# Shaping a nanobody against a ParE toxin

The target is toxin ParE1/3/4 from Alphaproteobacteria, possibly a single domain of the full protein. The site of interest spans a strand near its N-terminus and the helices that follow.

Target sequence: MIFRTSPQADDDIAYAYVEGAVRFGVGQAERYQDGLFAAFQILADNPLMARERCELRPPVRLHPYRAHMIVYVEDGPSILIVRVLHGRQDWESALA

The binder is a 125-residue nanobody, whose three variable loops are CDR1, CDR2 and CDR3.

Starting nanobody: QVQLQESGGGLVQPGGSLRLSCAASGFTVLIRTMGWFRQAPGKEREFVAASSIKDGETNYADSVKGRFTISTDNAKNTVYLQMNSLNSGDTAVYYCAAGKGQSSYGRDEEYYQYWGQGTQVTVSS

This is the structural model for those sequences.
């Protein structure tokens, strides 16, 4: 199974990397990003592992990764990563 | 945005060698896979080779295995295609491509979001 990322998710991922590199150094930022993409692959291989949050509009699935929340949907034979949002407050505001 | 620029194409005799380069610029942190495709006149674009940026896994089309080698220089965001033992069937425009997916899934064009403009390779005596 493959995953795709939305344009907003691309920006989220890039921002997380740059912030991590500035705060903790490039090595730690790269390790964090590796884990993030590994999490995307796990979700692509198990698209239903997170429950669908129908209380959100549109309904999405949420999967935590360390300091971020991965927001994704099923997308035919694959998944679409919609957002990668930092902290609980950020994703609640972005999804309200 | 990612921009890709190929170089190193040209005219070469059968049995000869060429090395293609592709430099990536822009938001390259998103790139997980780099690949090469080629298109001969009147044919569909076909997969040649791909490399995973992270783990170095490579994948080759059967028609080029043993003759072509893909490699990367991650510090320069550059991928190379060393082409040896060239024959007339290798004549094509070669395109560099970059994707956000894993190298093991990199044979289909759909895995690549960014493409170069192509460089011509011509094998003739």
């Amino acid at each position: 199974m493959i995953f795709r990322t939305s344009p907003q998710a691309d920006d989220d991922i890039a921002y997380a990397y740059v912030e991590g590199a500035v705060r903790f150094g490039v090595g730690q930022a790269e390790r964090y990003q590796d884990g993030l993409f590994a999490a995307f692959q796990i979700l692509a291989d198990n698209p239903l592992m997170a429950r669908e949050r129908c209380e959100l509009r549109p309904p999405v699935r949420l999967h935590p990764y360390r300091a971020h929340m991965i927001v994704y949907v099923e997308d035919g034979p694959s998944i679409l990563i919609v957002r990668v949002l930092h902290g609980r407050q950020d994703w609640e505001s972005a999804l309200a | 945005q990612v921009q890709l620029q190929e170089s190193g194409g040209g005219l070469v005799q059968p049995g000869g060698s060429l090395r293609l380069s592709c430099a990536a610029s822009g938001f390259t942190v998103l790139i997980r896979t780099m690949g090469w495709f080629r298109q001969a006149p009147g044919k569909e674009r076909e997969f040649v080779a791909a490399s995973s940026i992270k783990d170095g896994e490579t994948n080759y089309a059967d028609s080029v295995k043993g003759r072509f080698t893909i490699s990367t220089d991650n510090a320069k965001n550059t991928v190379y295609l060393q082409m040896n033992s060239l024959n007339s069937g290798d004549t094509a425009v070669y395109y560099c491509a970059a994707g956000k997916g894993q190298s093991s899934y990199g044979r289909d064009e759909e895995y690549y979001q960014y493409w170069g403009q192509g460089t011509q390779v011509t094998v003739s005596s």

Residues are numbered sequentially along each chain, without an antibody numbering scheme. Every structure and effect described here comes from computer prediction, with nothing measured. Each round is compared with the baseline, the best design so far. At first that is the starting nanobody, which cannot be placed on the target with confidence.

## 1. E110W

What does E110W do to the predicted interaction with the target? It loosens it. An acidic side chain in CDR3 becomes a large aromatic one, but neither version docks convincingly, so there are no reliable contacts to explain the drop. Glu110 stays.

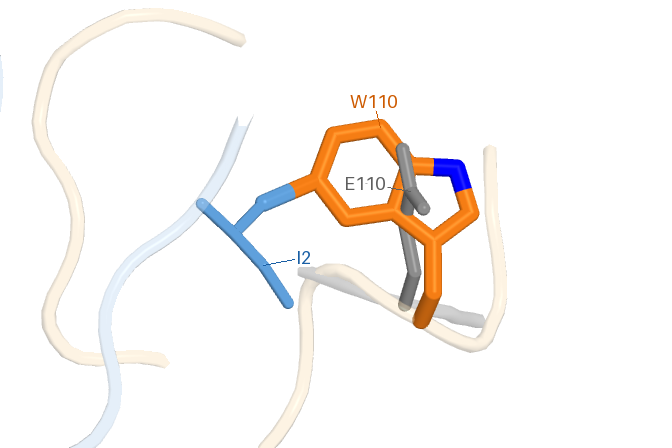
E110W near target Ile2, with the old binder laid onto the new pose, the old side chain gray, the new one orange and target residues blue. Only one of the repeated predictions is pictured each time, with dashes for its possible hydrogen bonds; a bond that most other predictions lack is treated as absent in the text.

## 2. K100H

Is the binder predicted to bind better with K100H? Yes, far better. Where the lysine version had no dependable placement, His100 in CDR3 rests against target Phe3, Thr5 and Phe37 and hydrogen-bonds to Thr5. A compact ring with polar nitrogens probably suits this partly aromatic patch better than a long, charged chain. This design becomes the baseline.

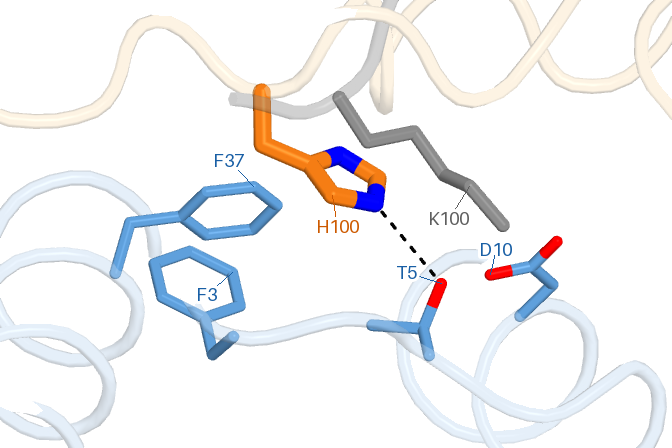
K100H with target Phe3, Thr5, Asp10 and Phe37.

## 3. Q113T

With Q113T, is predicted binding tightened or loosened? Loosened, and sharply. Gln113 in CDR3 hydrogen-bonds to both the backbone and the side chain of target Thr5, whereas threonine only grazes that residue. It is polar too, but probably too short to reach the same partners. The baseline keeps Gln113.

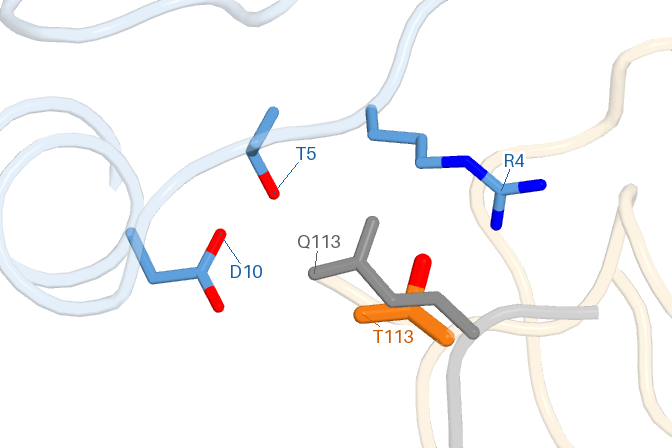
Q113T with target Arg4, Thr5 and Asp10.

## 4. F27A

What does F27A do to the modelled interaction? It tightens it. Phe27 in CDR1 lies against target Asp10, Asp11 and Ala14, while alanine touches only Asp10. Meanwhile the binder's framework residue Gln1 gains backbone hydrogen bonds to target Pro7 and Asp11. Removing a bulky ring from an acidic surface may let the binder's N-terminus settle in. F27A joins the baseline.

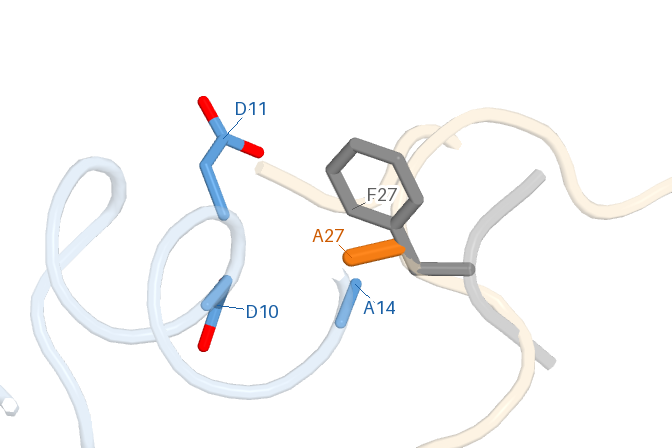
F27A with target Asp10, Asp11 and Ala14.

## 5. Y114F

Should we expect better binding with Y114F? No, far worse. Tyr114 in CDR3 hydrogen-bonds to target Thr5 and Asp10 and leans on Asp10. Phenylalanine, lacking the hydroxyl, loses those bonds and hardly meets Asp10. Binder Gln1, Ala27 and Gln102 also lose contacts, suggesting that the hydroxyl helps position the wider interface. Tyr114 stays.

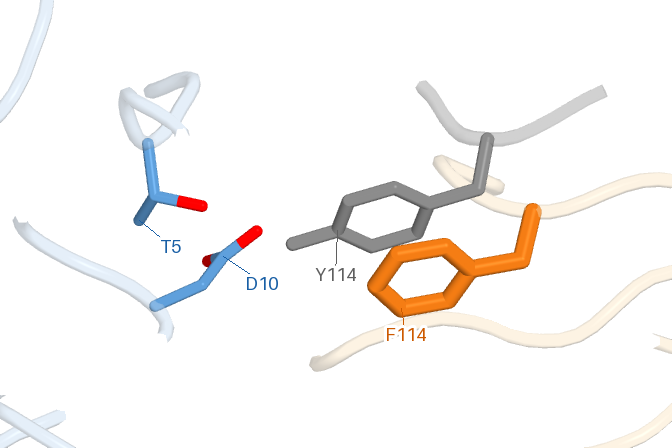
Y114F with target Thr5 and Asp10.

## 6. L30N/K54R

With L30N/K54R, is binding tightened or loosened? Tightened, by the look of the prediction. In CDR1, Leu30 sits against target Asp10, Ile13 and Phe37. Asn30 instead touches Ile13 and Ala14 and hydrogen-bonds to Gln33 and the Asp10 backbone. In CDR2, Arg54 retains lysine's salt bridge to target Asp34 and adds contact with Glu30.

Elsewhere, binder Arg32 gains a hydrogen bond to target Gln33, while His100 loses its bond to Thr5. Either mutation could account for the improvement, and both enter the baseline.

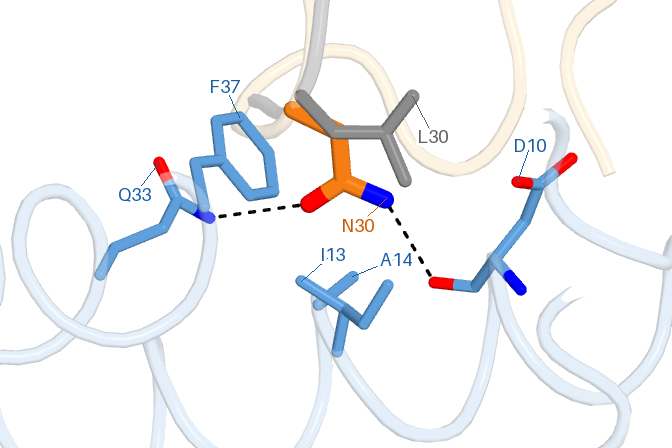
L30N with target Asp10, Ile13, Ala14, Gln33 and Phe37.

## 7. R32N/H100K

What does R32N/H100K do to the predicted interaction? It loosens it drastically, leaving no trustworthy pose. In the baseline, Arg32 in CDR1 hydrogen-bonds to target Gln33, forms a salt bridge with Asp34 and lies against Phe37, while His100 covers Phe3, Thr5 and Phe37. Asparagine gives up charge and reach, and lysine undoes round 2. We cannot divide the blame, and neither is kept.

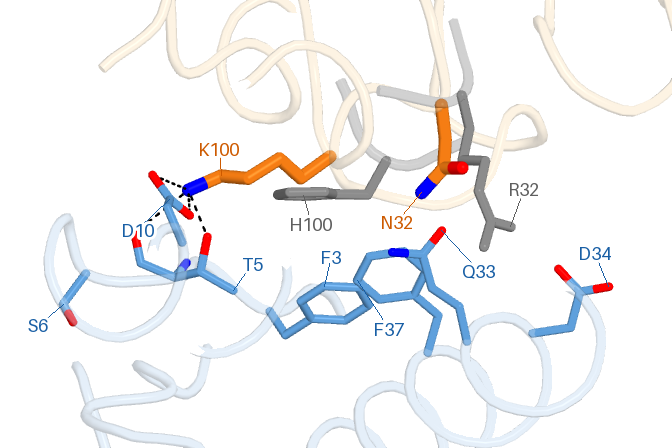
R32N/H100K with target residues including Phe3, Thr5, Gln33, Asp34 and Phe37.

## 8. R54G

Is binding predicted to improve with R54G? No, it is far worse. Glycine removes the side chain that touches target Glu30 and pairs with Asp34, and the complex becomes uncertain. Losing a positive charge beside these acids is a plausible cause, though glycine may also make CDR2 more flexible. Arg54 stays.

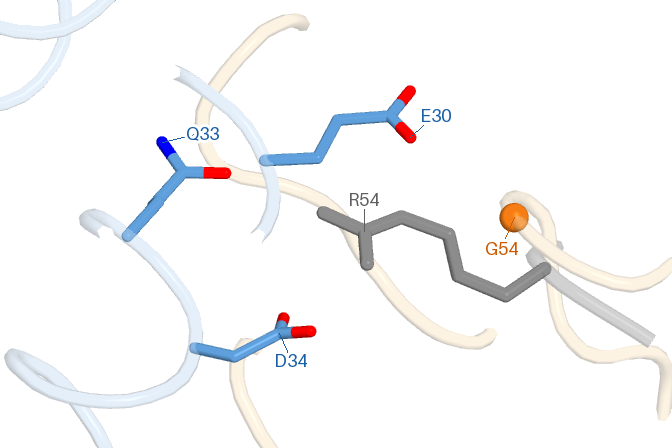
R54G with target Glu30, Gln33 and Asp34.

## 9. R32A/E110W

With R32A/E110W, is modelled binding tightened or loosened? Greatly loosened, with no reliable docking. Alanine cannot supply Arg32's links to target Gln33, Asp34 and Phe37. Glu110 hydrogen-bonds to target Arg4 through its backbone, which tryptophan could do in principle, although its bulk might disturb the loop. Either mutation could be responsible, and the baseline stands.

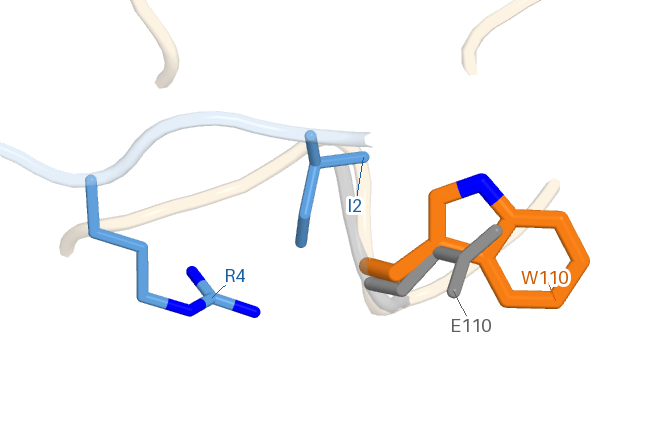
E110W with target Ile2 and Arg4, the variant laid onto the earlier design's pose.

## 10. R32Y

What does R32Y do to the computed interaction? It loosens it greatly. Tyrosine still touches target Phe37, but a hydrogen bond replaces the salt bridge to Asp34, and the bond to Gln33 goes. Binder Gln102 also leaves target Phe3. New contacts from binder Arg54, His100 and Glu110 do not compensate, which suggests that the charge at position 32 matters. Arg32 stays.

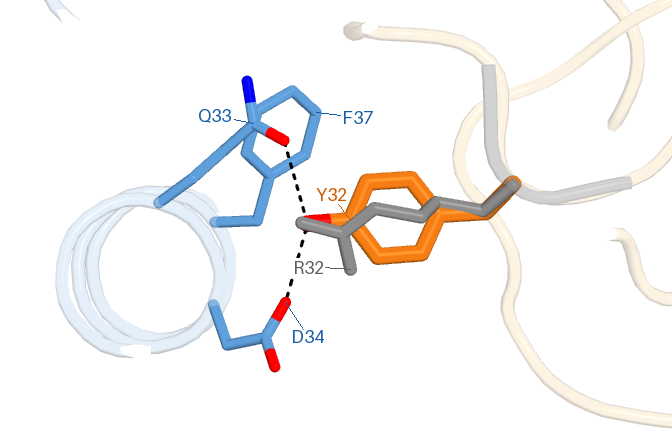
R32Y with target Gln33, Asp34 and Phe37.

## 11. Q102G

Does the prediction show better binding with Q102G? No, worse. Gln102 in CDR3 lies against target Phe3 and hydrogen-bonds to its backbone, while glycine makes no lasting contact. His100 regains its bond to target Thr5, but that apparently cannot replace glutamine's hold on the strand. The mutation is dropped.

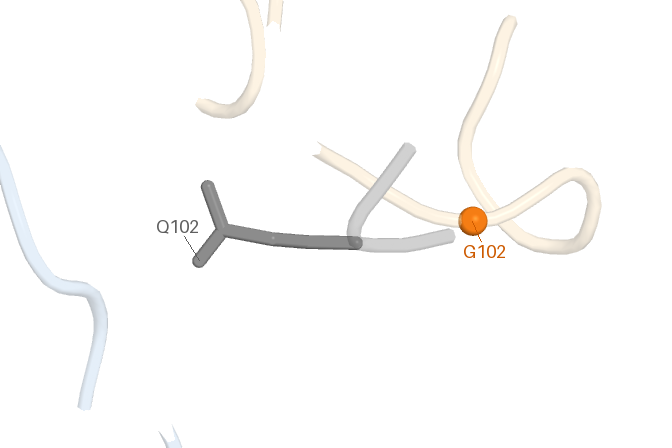
Q102G, with the old binder laid onto the new pose and no target residue close enough to draw.

## 12. Y114H

With Y114H, is predicted binding tightened or loosened? Loosened. Histidine can form hydrogen bonds, yet here it only brushes target Thr5 and Asp10, both of which tyrosine bonds to. Binder Asn30, Glu110 and Gln113 pick up contacts, while His100 slips off Thr5 and Gln102 off Phe3. Together with round 5, this suggests that the position needs a polar group at tyrosine's full reach. Tyr114 remains.

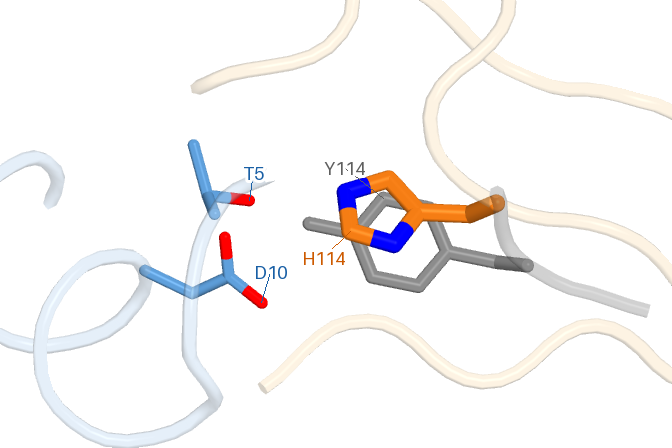
Y114H with target Thr5 and Asp10.

## 13. V29F/N30L

What does V29F/N30L do to the modelled interaction? It loosens it severely, and the pose becomes unreliable. Val29 in CDR1 nestles against target Ala14 and Tyr17, where phenylalanine may be too large. Leucine cannot make Asn30's side-chain hydrogen bonds, although earlier baselines docked with Leu30. That casts suspicion on Phe29 without isolating it. Both are discarded.

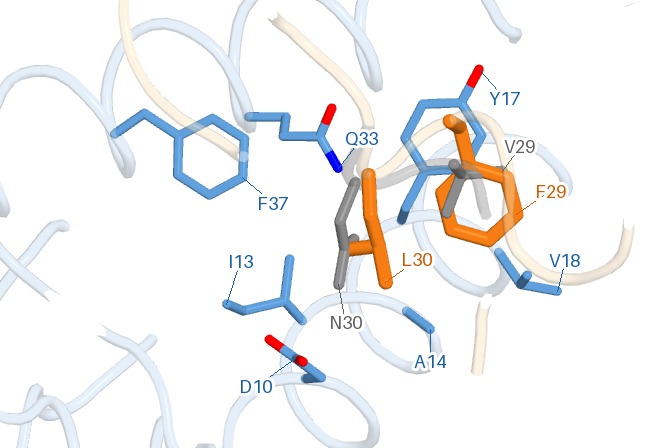
V29F/N30L with target residues including Asp10, Ile13, Ala14, Tyr17 and Gln33.

## 14. Y111R

Is the binder expected to bind better with Y111R? No, far worse. Tyr111 in CDR3 rests on target Ile2, a hydrophobic partner that suits its ring, and arginine finds no stable contact. Binder Gln1 loses its bonds to Pro7 and Asp11, and His100 no longer lies against Thr5. A new salt bridge from Arg54 to target Glu30 is not enough. Tyr111 stays.

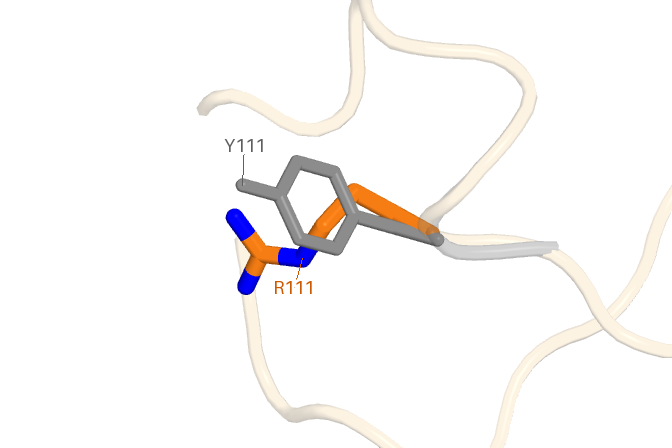
Y111R, with the old binder laid onto the new pose and no target residue near enough to draw.

## 15. R54L

With R54L, is computed binding tightened or loosened? Much loosened, and the binder's placement is again in doubt. Leucine offers bulk but no charge to target Glu30 and Asp34, the residues Arg54 engages. Since glycine also fares badly and earlier baselines docked with lysine, positive charge looks like the important property. The baseline keeps Arg54.

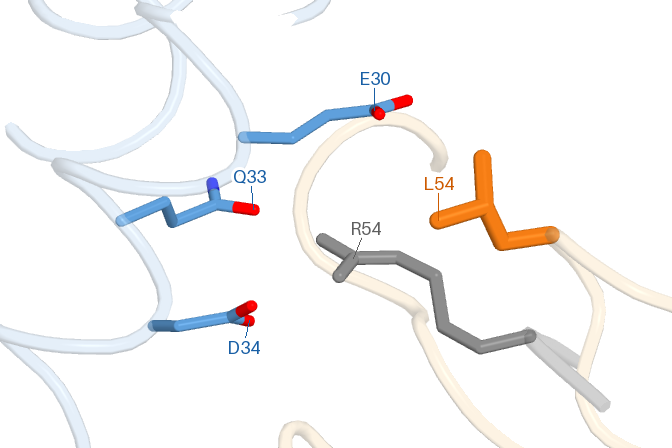
R54L with target Glu30, Gln33 and Asp34.

## 16. A27K/N30I

What does A27K/N30I do to the predicted interaction? It loosens it a great deal. Lys27 trades alanine's contact with target Asp10 for Asp11 and Ala14, forming a salt bridge with Asp11. Ile30 touches Asp10, Ile13 and Ala14 but lacks asparagine's hydrogen bonds.

Binder Val29, His100 and Glu110 gain contacts, but Tyr114 stops leaning on Asp10 and Gln1 loses its bonds to Pro7 and Asp11. As with Phe27, a large residue may crowd out the N-terminus, though Ile30 could share the blame. Neither is kept.

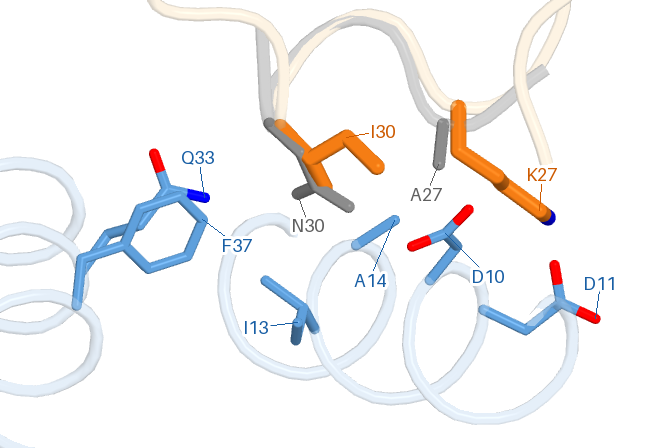
A27K/N30I with target Asp10, Asp11, Ile13, Ala14, Gln33 and Phe37.

## 17. R32Q

Does R32Q give better predicted binding? No, far worse. Like tyrosine, glutamine touches target Phe37 and hydrogen-bonds to Asp34, but lacks the salt bridge and the bond to Gln33. Binder Val29 and Asn30 gain hydrogen bonds, Gln1 shifts from Pro7 and Asp11 to Asp10, and His100 loses contact with Thr5. A neutral donor again seems a poor substitute, so Arg32 remains.

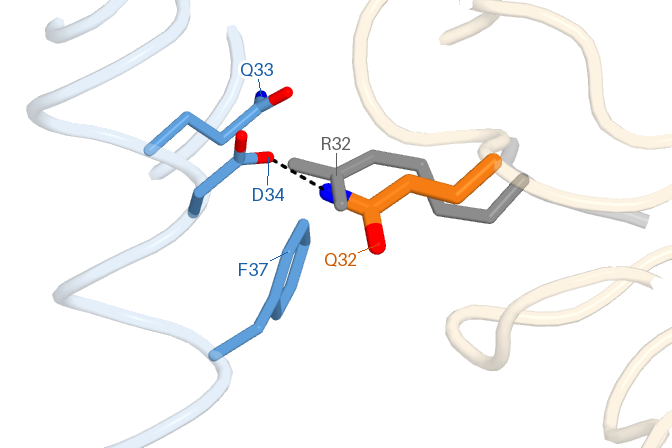
R32Q with target Gln33, Asp34 and Phe37.

## 18. H100Y

With H100Y, is binding tightened or loosened? Heavily loosened, going by the prediction. Tyrosine keeps histidine's contacts with target Phe3, Thr5 and Phe37 and adds hydrogen bonds to Thr5 and Asp10. However, binder Gln113 loses its bonds to Thr5, the same ones lost in round 3. The longer side chain may displace a more valuable neighbour. His100 stays.

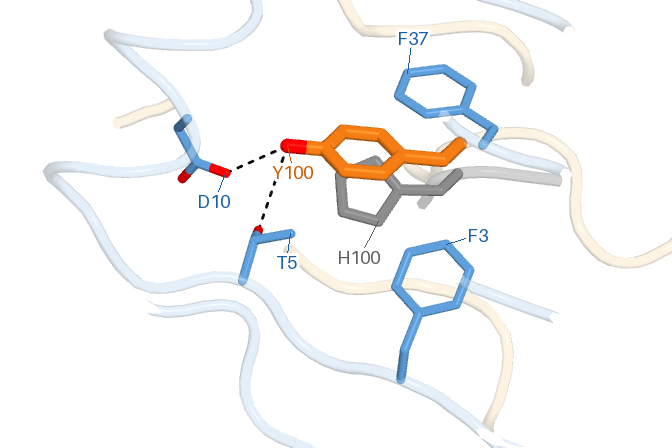
H100Y with target Phe3, Thr5, Asp10 and Phe37.

## 19. Y112F

What does Y112F do to the modelled interaction? Nothing notable, as it holds about level. Either ring at this CDR3 position only skims target Arg4, so this hydroxyl, unlike that of Tyr114, seems to contribute little. The baseline is unchanged.

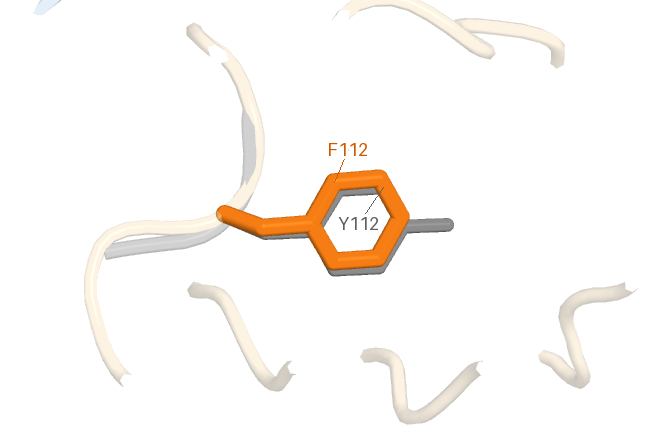
Y112F, with no target residue close enough to draw.

## What this target wants from a binder

The best design comes from round 6 and carries F27A/L30N/K54R/K100H. It has a confidently modelled interface and is predicted to bind far better than the starting nanobody.

Final nanobody: QVQLQESGGGLVQPGGSLRLSCAASGATVNIRTMGWFRQAPGKEREFVAASSIRDGETNYADSVKGRFTISTDNAKNTVYLQMNSLNSGDTAVYYCAAGHGQSSYGRDEEYYQYWGQGTQVTVSS

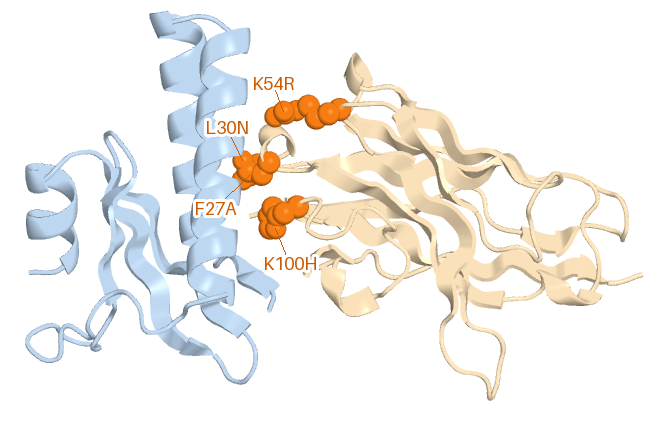
The whole final complex, with the target pale blue, the binder pale orange and the side chains that differ from the start as orange spheres.

Along the target's strand, the predictions favor a CDR3 that combines rings with well-placed hydrogen bonds. Binder His100 fits against Phe3, Thr5 and Phe37, Gln102 holds Phe3, and Tyr111 covers Ile2. Gln113 grips Thr5, Tyr114 links Thr5 to Asp10, and the backbone of Glu110 bonds to Arg4.

On the helices, they favor positive charge at binder positions 32 and 54, both facing target Asp34. They also favor a small residue at 27, which appears to leave room for Gln1 beside Pro7 and Asp11. Compact Val29 and polar Asn30 complete this surface, though neither is tested alone.

The predictions argue against neutral replacements for Arg32 or Arg54, shorter side chains at 102, 113 or 114, lysine or tyrosine at 100, arginine at 111 and tryptophan at 110. Above all, they warn that a new hydrogen bond or salt bridge is no gain if it comes at the cost of better contacts nearby.